# Design review of a minibinder against a DUF5063 domain-containing protein

The target is a DUF5063 domain-containing protein from Chitinophagaceae.

Target sequence: MSKIIATNEFTSFIDAARKYCSFVETYEAETPRTFILLSQNHLLSLYNLGNCMILMEEKSDKKFDVKLDELEFQKSLHFIADRLWDYRYYWYVFDPTAKKKDTDIVYGDLYEDLGAIYKYLKQSLLLYGLKSSDAKQNAVWDFKWNFDTHWSGHCANAICAIHYFLQKGR

Starting binder sequence: SFVLFPLTSVRYLKMYAENLIDSGRLTKRMLRRLREDAEDFADDDDPEVQRIYRELVDMLEEQMR

The two are predicted to dock like this:
């Protein structure tokens, strides 16, 4: 039962990750507003499905040298920046649940948020695409680990920022 | 190598590590992975990134004792 549930939840997340990465790589936005609206829809799906995953207890100790193609990665980052135009900077509090002395008001950047999420998902998708079952097991572990430790905050921040950008019109 | 947006990323990593320690959920595998992930920030030139990196590494190494 638990293996089947975890497999279904990981399969759903991986599908959403593929769709997000394809969107970043190939979407030709009509307007920046359309781009951030569609981005928010992707981020909402990723955040929900990311929470549904459970960190697996086991991963392989084998190491796999999987690296992003730097040229393709920089092209994808360029595409994000071009599509965002003015929808970039916003204020957020880190950490909003901490005592005042331990919190900061900082600028966030949707370019950074979308780019960081793209980087982590693309790296794990490349690992998952290897023929080795050990690589796939490690990718499954990495999908949840990287969500929890690296990009879920970027995702939550971006969803919130896009809400305010869209509410202000135009 | 490349760490996209190192200040935000190192802040989240440290916060997550603190939560695992405080909740008693930190496993040896998680501890090893956190230590590996932290090394992405070792060479960053931003003094604030370096401050947080040092705090994170000190905290993780205390857990290794």
């Amino acid at each position: 039962m638990s293996k089947i549930i975890a497999t279904n939840e990981f399969t759903s997340f991986i599908d959403a990750a593929r769709k997000y990465c394809s969107f970043v790589e190939t979407y030709e936005a009509e307007t920046p507003r359309t781009f951030i609206l569609l981005s928010q829809n992707h981020l909402l799906s990723l955040y929900n499905l990311g929470n549904c995953m459970i960190l697996m207890e086991e991963k392989s100790d084998k190491k796999f040298d999987v690296k992003l193609d730097e040229l393709e990665f920089q092209k994808s980052l360029h595409f994000i920046a071009d599509r965002l135009w003015d929808y970039r900077y916003y204020w957020y509090v880190f950490d909003p649940t901490a005592k005042k002395k331990d919190t900061d008001i900082v600028y966030g950047d949707l370019y950074e948020d979308l780019g960081a999420i793209y980087k982590y998902l693309k790296q794990s998708l490349l690992l998952y695409g290897l023929k080795s079952s050990d690589a796939k097991q490690n990718a499954v572990w990495d999908f949840k680990w990287n969500f929890d430790t690296h990009w879920s905050g970027h995702c939550a921040n971006a969803i919130c920022a896009i809400h305010y950008f869209l509410q202000k019109g135009r | 190598s490349f760490v996209l947006f190192p200040l935000t990323s190192v802040r989240y990593l440290k916060m997550y590590a603190e939560n695992l320690i405080d909740s008693g959920r930190l496993t040896k595998r998680m501890l090893r992975r956190l230590r590996e992930d932290a090394e992405d920030f070792a060479d960053d030139d931003d003094p604030e990134v370096q401050r947080i990196y040092r705090e994170l590494v000190d905290m993780l190494e205390e857990q290794m004792r």

All structures and binding outcomes described here are computed predictions, not measurements.

## Trial 1: S9A

With S9A, the binder is expected to bind more tightly. In the binder's first helix, S9 only grazes target H154, and A9 only grazes target H150. These light contacts explain little, though alanine may help by favoring the helix or removing a poorly paired hydroxyl. This design becomes the parent sequence, on which the next trial builds.

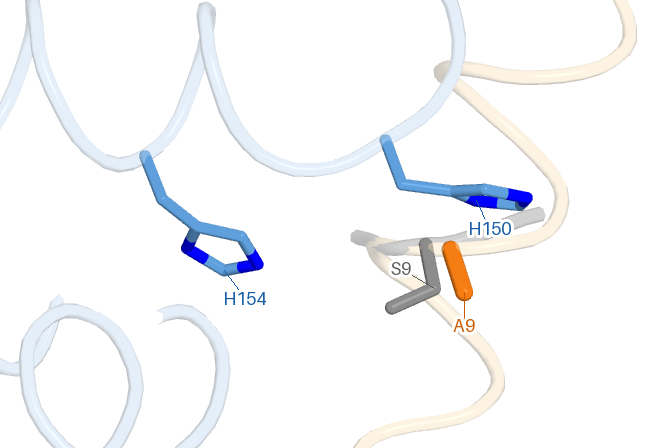
S9A near target H150 and H154, with the old side chain gray, the new one orange and target residues blue. These views use one predicted model apiece and draw its polar contacts as dashes; the description keeps to bonds found in a majority of the models.

## Trial 2: Y12H

The likely effect of Y12H is that binding gets neither stronger nor weaker. Binder Y12, in the first helix, rests against target F94, H150, G153 and H154 and hydrogen-bonds to N157. The smaller histidine keeps only the F94 contact. Binder F2 meanwhile trades a backbone hydrogen bond for new packing, which may compensate. The parent sequence keeps Y12.

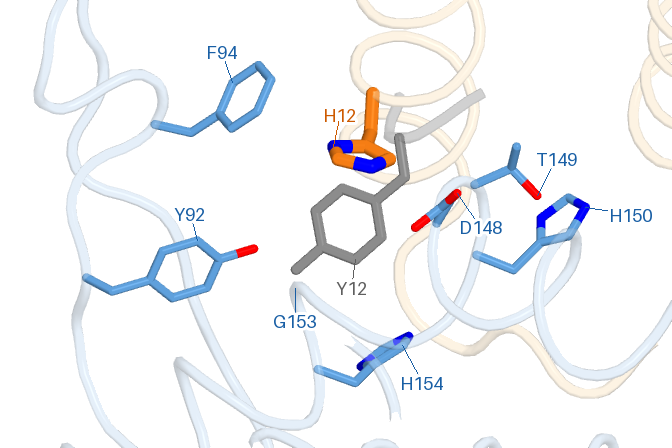
Y12H among target F94, H150, G153 and H154.

## Trial 3: Y12S and M30Y

In the presence of Y12S and M30Y, predicted binding appears diminished. Serine gives up the packing and hydrogen bond of binder Y12, merely brushing target T149 and H150. In the second helix, binder Y30 keeps methionine's contacts with target L55 and W145 and adds W141. Either the lost ring at 12 or the added bulk at 30 could be responsible, and both replacements are dropped.

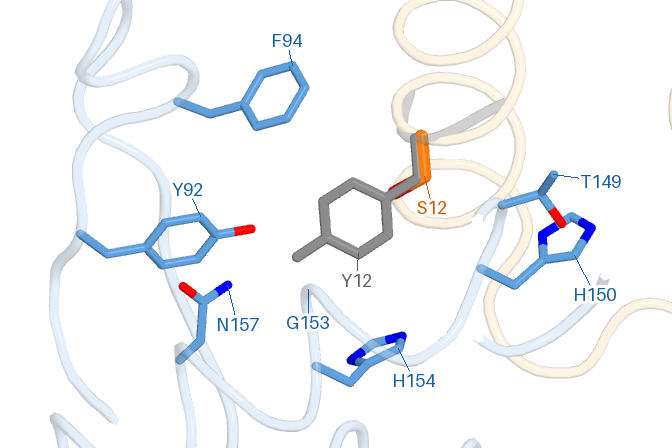
Y12S among target F94, T149, H150, H154 and N157.

## Trial 4: Y12N

With Y12N, the binder is expected to bind just as tightly. Asparagine loses the tyrosine's broad packing and its bond to target N157, but hydrogen-bonds to the backbone of target H150. A well-placed polar contact may therefore offset the missing ring. The parent sequence is unchanged.

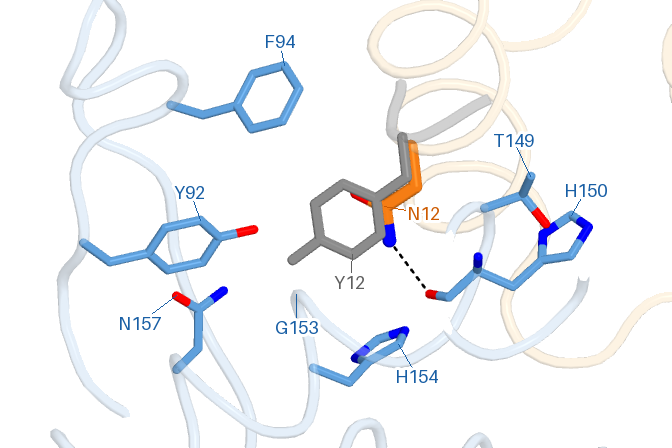
Y12N beside target F94, H150, H154 and N157.

## Trial 5: F5N

F5N is likely to make binding neither stronger nor weaker. In the binder's N-terminal loop, F5 lies against target Y111 and E112. Asparagine leaves Y111 but stays against E112 and hydrogen-bonds to it, apparently an even exchange at this partly polar surface. The parent sequence retains F5.

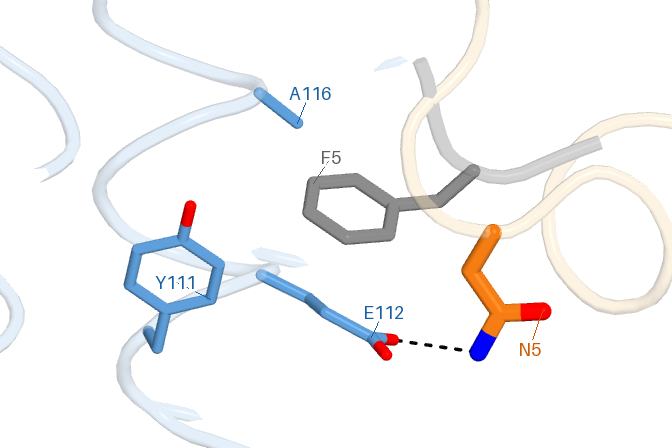
F5N near target Y111, E112 and A116.

## Trial 6: R33W and E36F

In the presence of R33W and E36F, modelled binding appears unaffected. Binder R33, in the second helix, packs against target W141 and W145 and forms a salt bridge with D142, but sits near the like charge of K59. Tryptophan loses the bridge and packs against target K59 and both tryptophans, so relief from repulsion may balance the loss. Binder E36 only skims target K63, and F36 finds no stable partner. Neither replacement is kept.

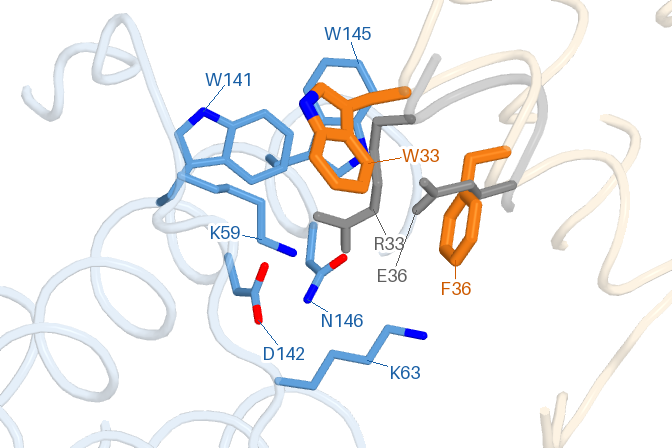
R33W and E36F with target K59, K63, W141, D142 and W145.

## Trial 7: A9S and D44S

With A9S and D44S, the binder is expected to bind less tightly. The restored S9 lightly touches target E112 and H154 in place of H150, while binder loop position 44 has no lasting target contact in either form. Since trial 1 isolates the preference for alanine at 9, the reversal is the likelier cause. The parent sequence keeps A9 and D44.

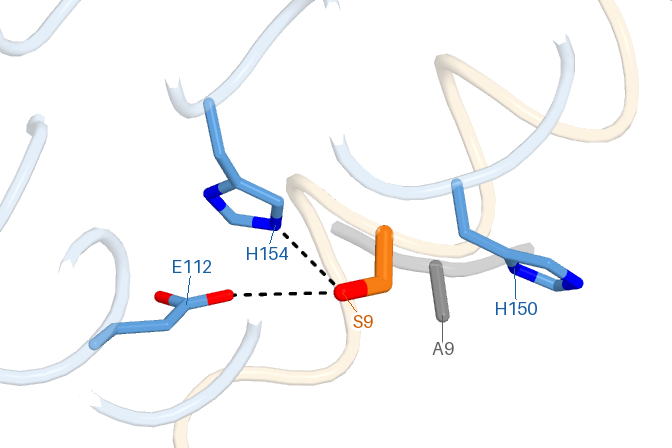
A9S near target E112, H150 and H154.

## Trial 8: D37A

The likely effect of D37A is that binding strength stays about the same. Binder D37, in the second helix, hydrogen-bonds to target W145, which alanine scarcely reaches. The bond seems dispensable, perhaps because its benefit is offset by the cost of drawing a carboxylate out of water. The replacement is not carried forward.

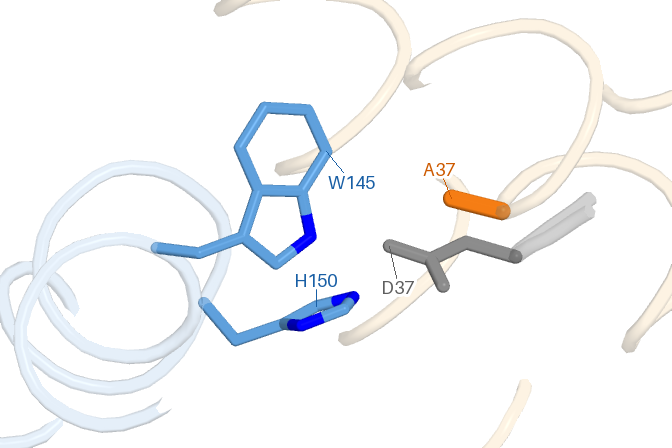
D37A beside target W145 and H150.

## Trial 9: M30R

In the presence of M30R, computed binding appears diminished. Binder M30 fits against target L55 and W145, whereas arginine keeps only W145. A flexible, nonpolar side chain probably suits this hydrophobic patch better than a charged one. M30 stays in the parent sequence.

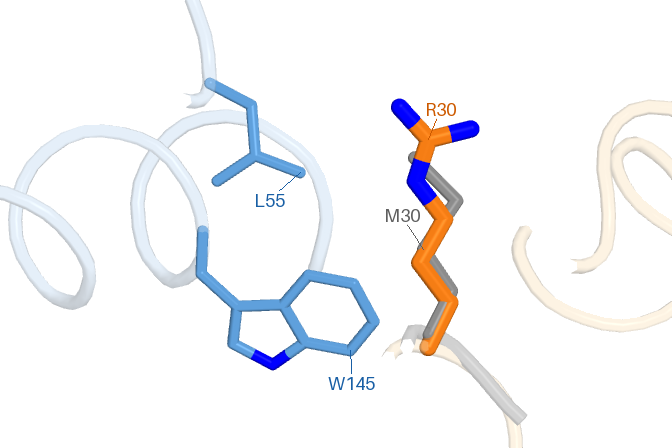
M30R beside target L55 and W145.

## Trial 10: M15Q

With M15Q, the binder is expected to hold the target about as tightly. In the first helix, binder M15 contacts target F94 and D95. Glutamine, polar but similar in length, still lies against F94, which may be the more useful of the two contacts. The parent sequence is unchanged.

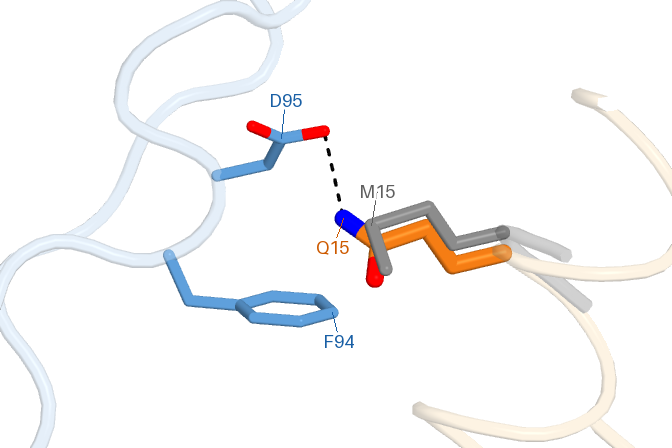
M15Q next to target F94 and D95.

## Trial 11: L4M

L4M likely leaves binding neither stronger nor weaker. Binder L4, in the N-terminal loop, packs against target F73 and L77. The longer methionine preserves these hydrophobic contacts and also reaches target G115 and K119, but the extra reach brings no predicted benefit. L4 is retained.

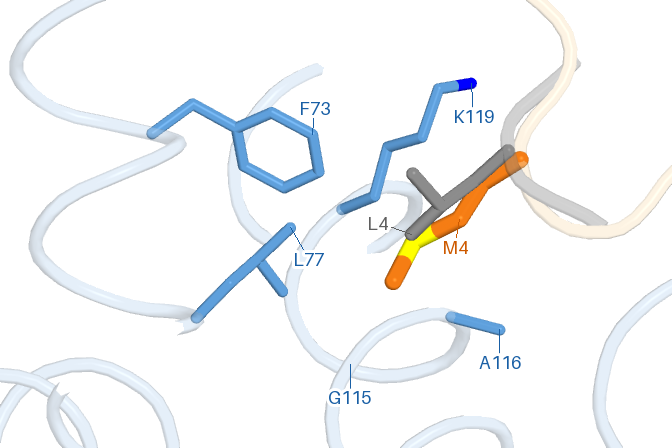
L4M among target F73, L77, G115 and K119.

## Trial 12: F2M and A9K

In the presence of F2M and A9K, predicted binding appears reduced. In the binder's loop, F2 makes a backbone hydrogen bond to target K119, while M2 has no persistent contact. Binder K9 replaces alanine's light touch on target H150 with a salt bridge to E112, but binder Y12 loses its contacts with target G153 and N157. The losses may outweigh the new charge pair, although the two replacements cannot be separated. Both are discarded.

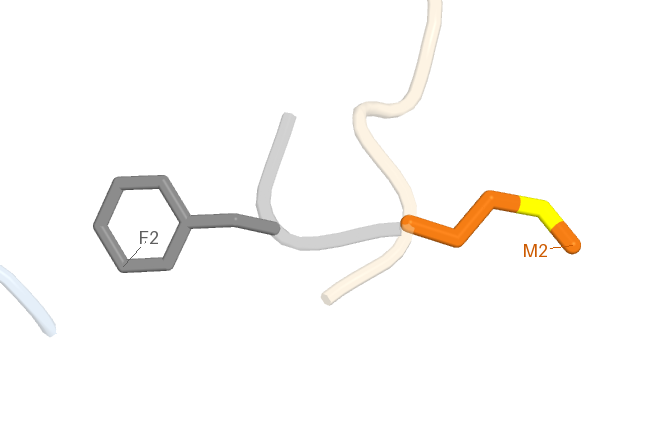
F2M with the old binder laid onto the new pose and no target residue close enough to draw.

## Trial 13: L13I and L34S

With L13I and L34S, the binder is expected to bind just as tightly. In the first helix, isoleucine preserves leucine's contact with target H150. In the second, serine gives up most of leucine's contact with target W145, and binder Y16 also leaves that tryptophan. This part of the packing seems to tolerate some loss. Neither replacement enters the parent sequence.

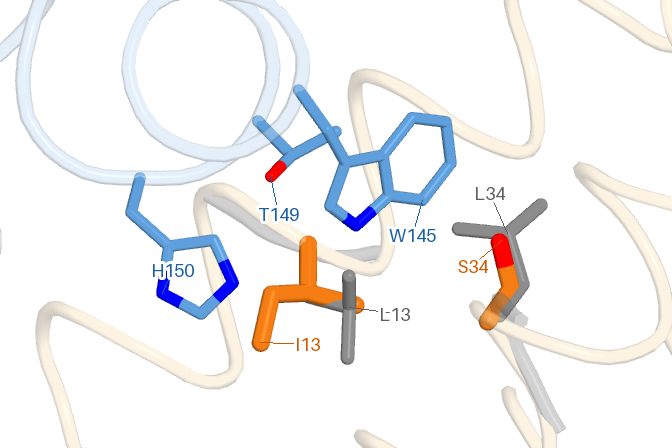
L13I and L34S with target W145, T149 and H150.

## Trial 14: R29E

The likely effect of R29E is that binding neither strengthens nor weakens. At this position in the second helix, arginine and glutamate both lie against target K59 and W141. Glutamate also brings a negative charge near target D61 without an evident penalty, perhaps because water or the neighboring lysine softens the repulsion. The parent sequence keeps R29.

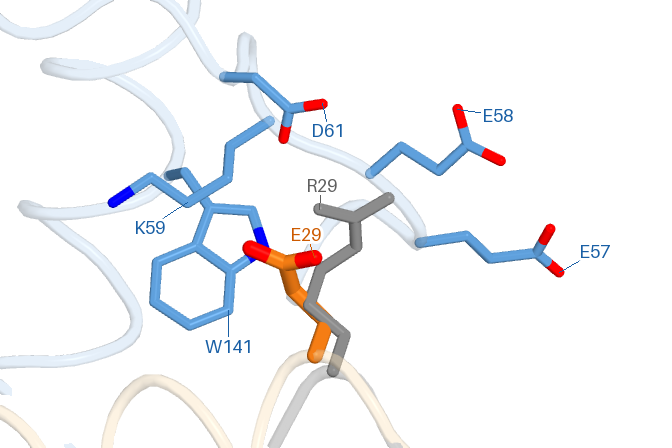
R29E near target E58, K59, D61 and W141.

## Trial 15: Y12W and R35M

In the presence of Y12W and R35M, modelled binding appears enhanced. Binder W12 keeps the tyrosine's packing against target H150, G153 and H154 but loses F94 and the hydrogen bond to N157. Position 35, in the binder's second helix, makes no stable target contact before or after. Binder F2 trades its bond to target K119 for packing against Y111, E112 and G115, a shift also seen without benefit in trial 2.

The broad indole may fit well over target G153, where the absence of a side chain leaves room, but an indirect effect of M35 cannot be excluded. Both replacements join A9 in the new parent sequence.

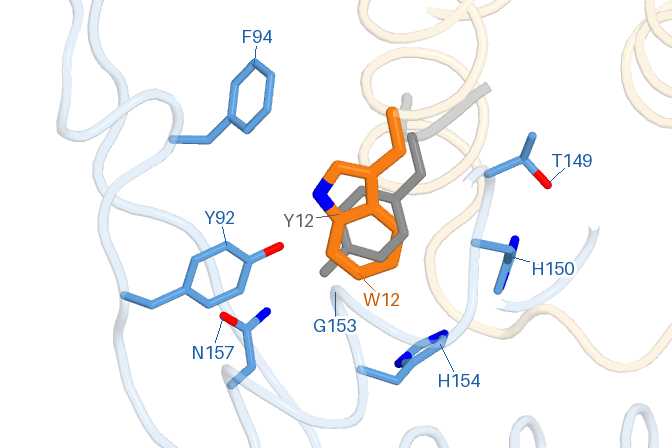
Y12W among target F94, H150, G153, H154 and N157.

## Trial 16: L13A and M15L

With L13A and M15L, the binder is expected to bind less tightly. Binder L13 now rests against target T149, which alanine hardly reaches, while L15 keeps methionine's contacts with target F94 and D95. Binder F2 also loses its packing against target Y111, E112 and G115. Reduced bulk at 13 is a plausible cause, but it is not tested alone. Neither replacement is kept.

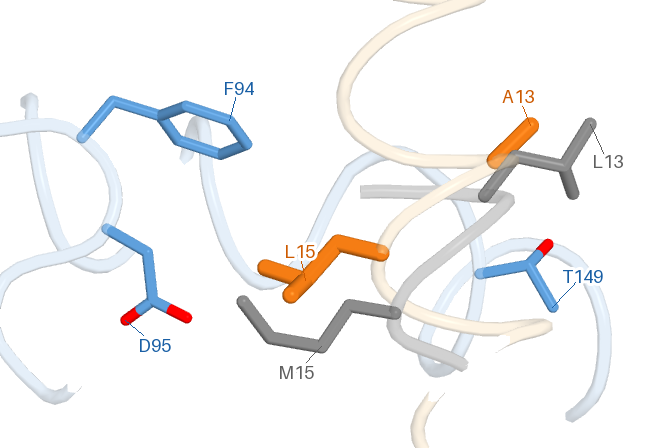
M15L and L13A with target F94, D95 and T149.

## Trial 17: R65Q

R65Q is likely to make binding neither stronger nor weaker. The binder's last residue has no sustained target contact as either arginine or glutamine, which fits its charge mattering little. The parent sequence stays as it is.

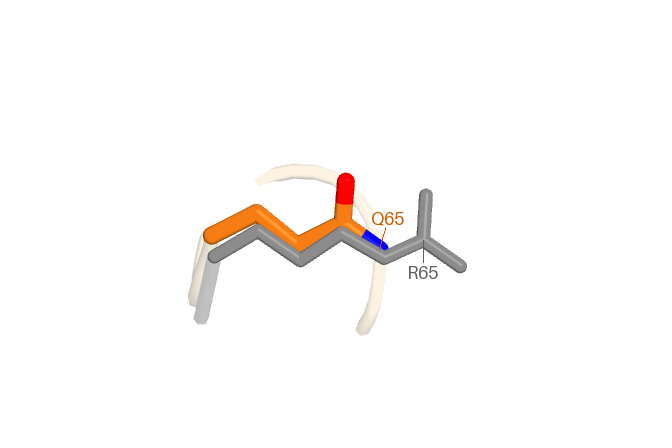
R65Q, with no target residue near enough to be shown.

## Trial 18: R33F

In the presence of R33F, predicted binding appears diminished. Phenylalanine keeps contact with target W141 and W145 and packs against K59, but loses arginine's salt bridge to D142 and hydrogen bond to N146. The binder's N-terminal contacts also rearrange, with F2 losing packing and L4 gaining it.

The lost polar bonds may contribute, yet R33W gives up the same salt bridge without a net penalty in trial 6. Its larger ring may compensate better, though that trial has a different parent sequence and a second replacement. R33 is retained.

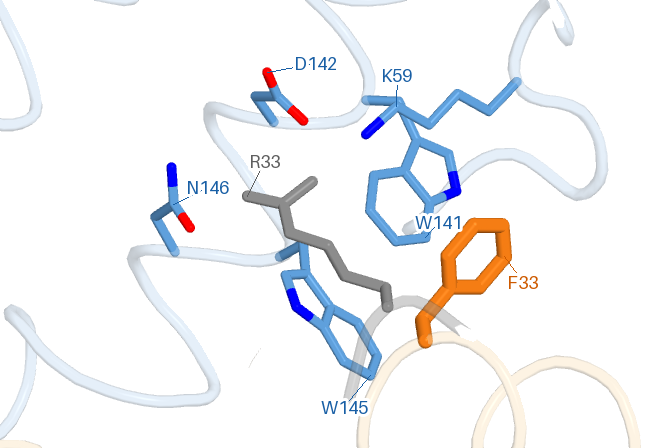
R33F among target K59, W141, D142, W145 and N146.

## Trial 19: V3E and Y16R

With V3E and Y16R, the binder is expected to bind about as tightly. In the binder's loop, V3 only brushes target E112 and H150, and glutamate places a like charge near E112. In the first helix, binder Y16 packs against target W145, D148 and T149 and hydrogen-bonds to D148. Arginine leaves W145 but keeps the other two, forming a salt bridge with D148 and a hydrogen bond with T149. Gains and losses may cancel, and neither replacement is adopted.

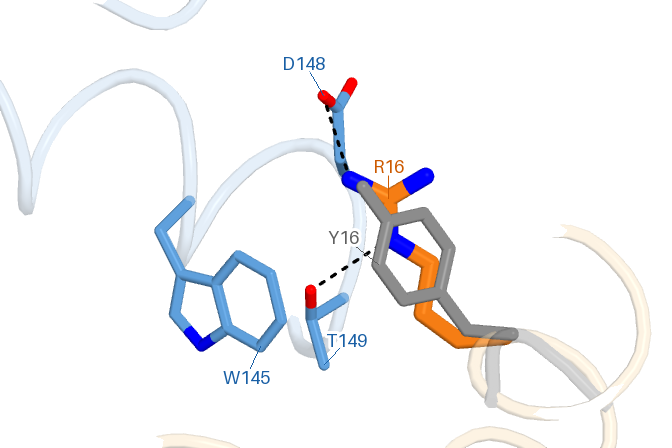
Y16R beside target W145, D148 and T149.

## The final design: S9A, Y12W and R35M

The best design overall comes from trial 15. It is predicted to bind far better than the starting binder, and its interface is modelled with confidence.

Final binder sequence: SFVLFPLTAVRWLKMYAENLIDSGRLTKRMLRRLMEDAEDFADDDDPEVQRIYRELVDMLEEQMR

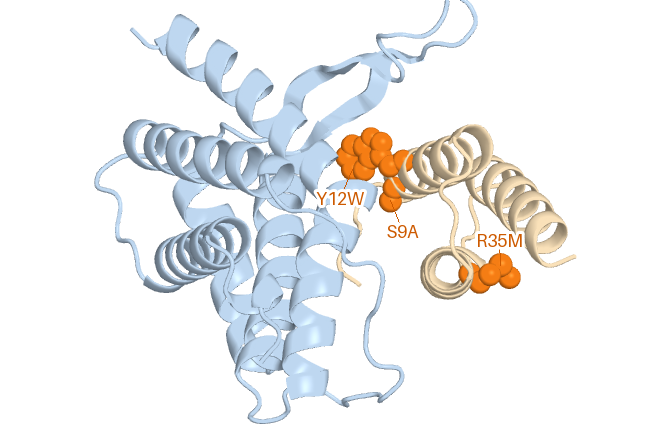
The final complex, with the target pale blue, the binder pale orange and the side chains changed by S9A, Y12W and R35M as orange spheres.

## What the predictions favor

Both binder helices engage the target stretch from W141 to H154. On the first, the predictions favor alanine at 9 and tryptophan at 12 against target H150, G153 and H154, although W12 is tested only alongside M35. They also support a sizeable aliphatic residue at 13, a side chain at 15 that reaches target F94, and a long hydrogen-bond donor at 16 for target D148. Binder T8 and R11 bond to target Y92 and D104, respectively, but remain untested.

On the second helix, the predictions favor flexible, nonpolar methionine at 30 against target L55 and W145. Arginine suits 33, where it lies against target W141 and W145 while bonding to D142 and N146. Binder positions 29, 34 and 37 appear more forgiving. In the N-terminal loop, aromatic F2 packs broadly against a target patch that includes F73, L77 and Y111, while binder positions 4 and 5 tolerate methionine and asparagine, respectively.

The clearest replacements to avoid are M30R and R33F, along with a return to serine at 9. The pairs Y12S with M30Y, F2M with A9K, and L13A with M15L are also predicted to weaken binding, though no single member can be blamed.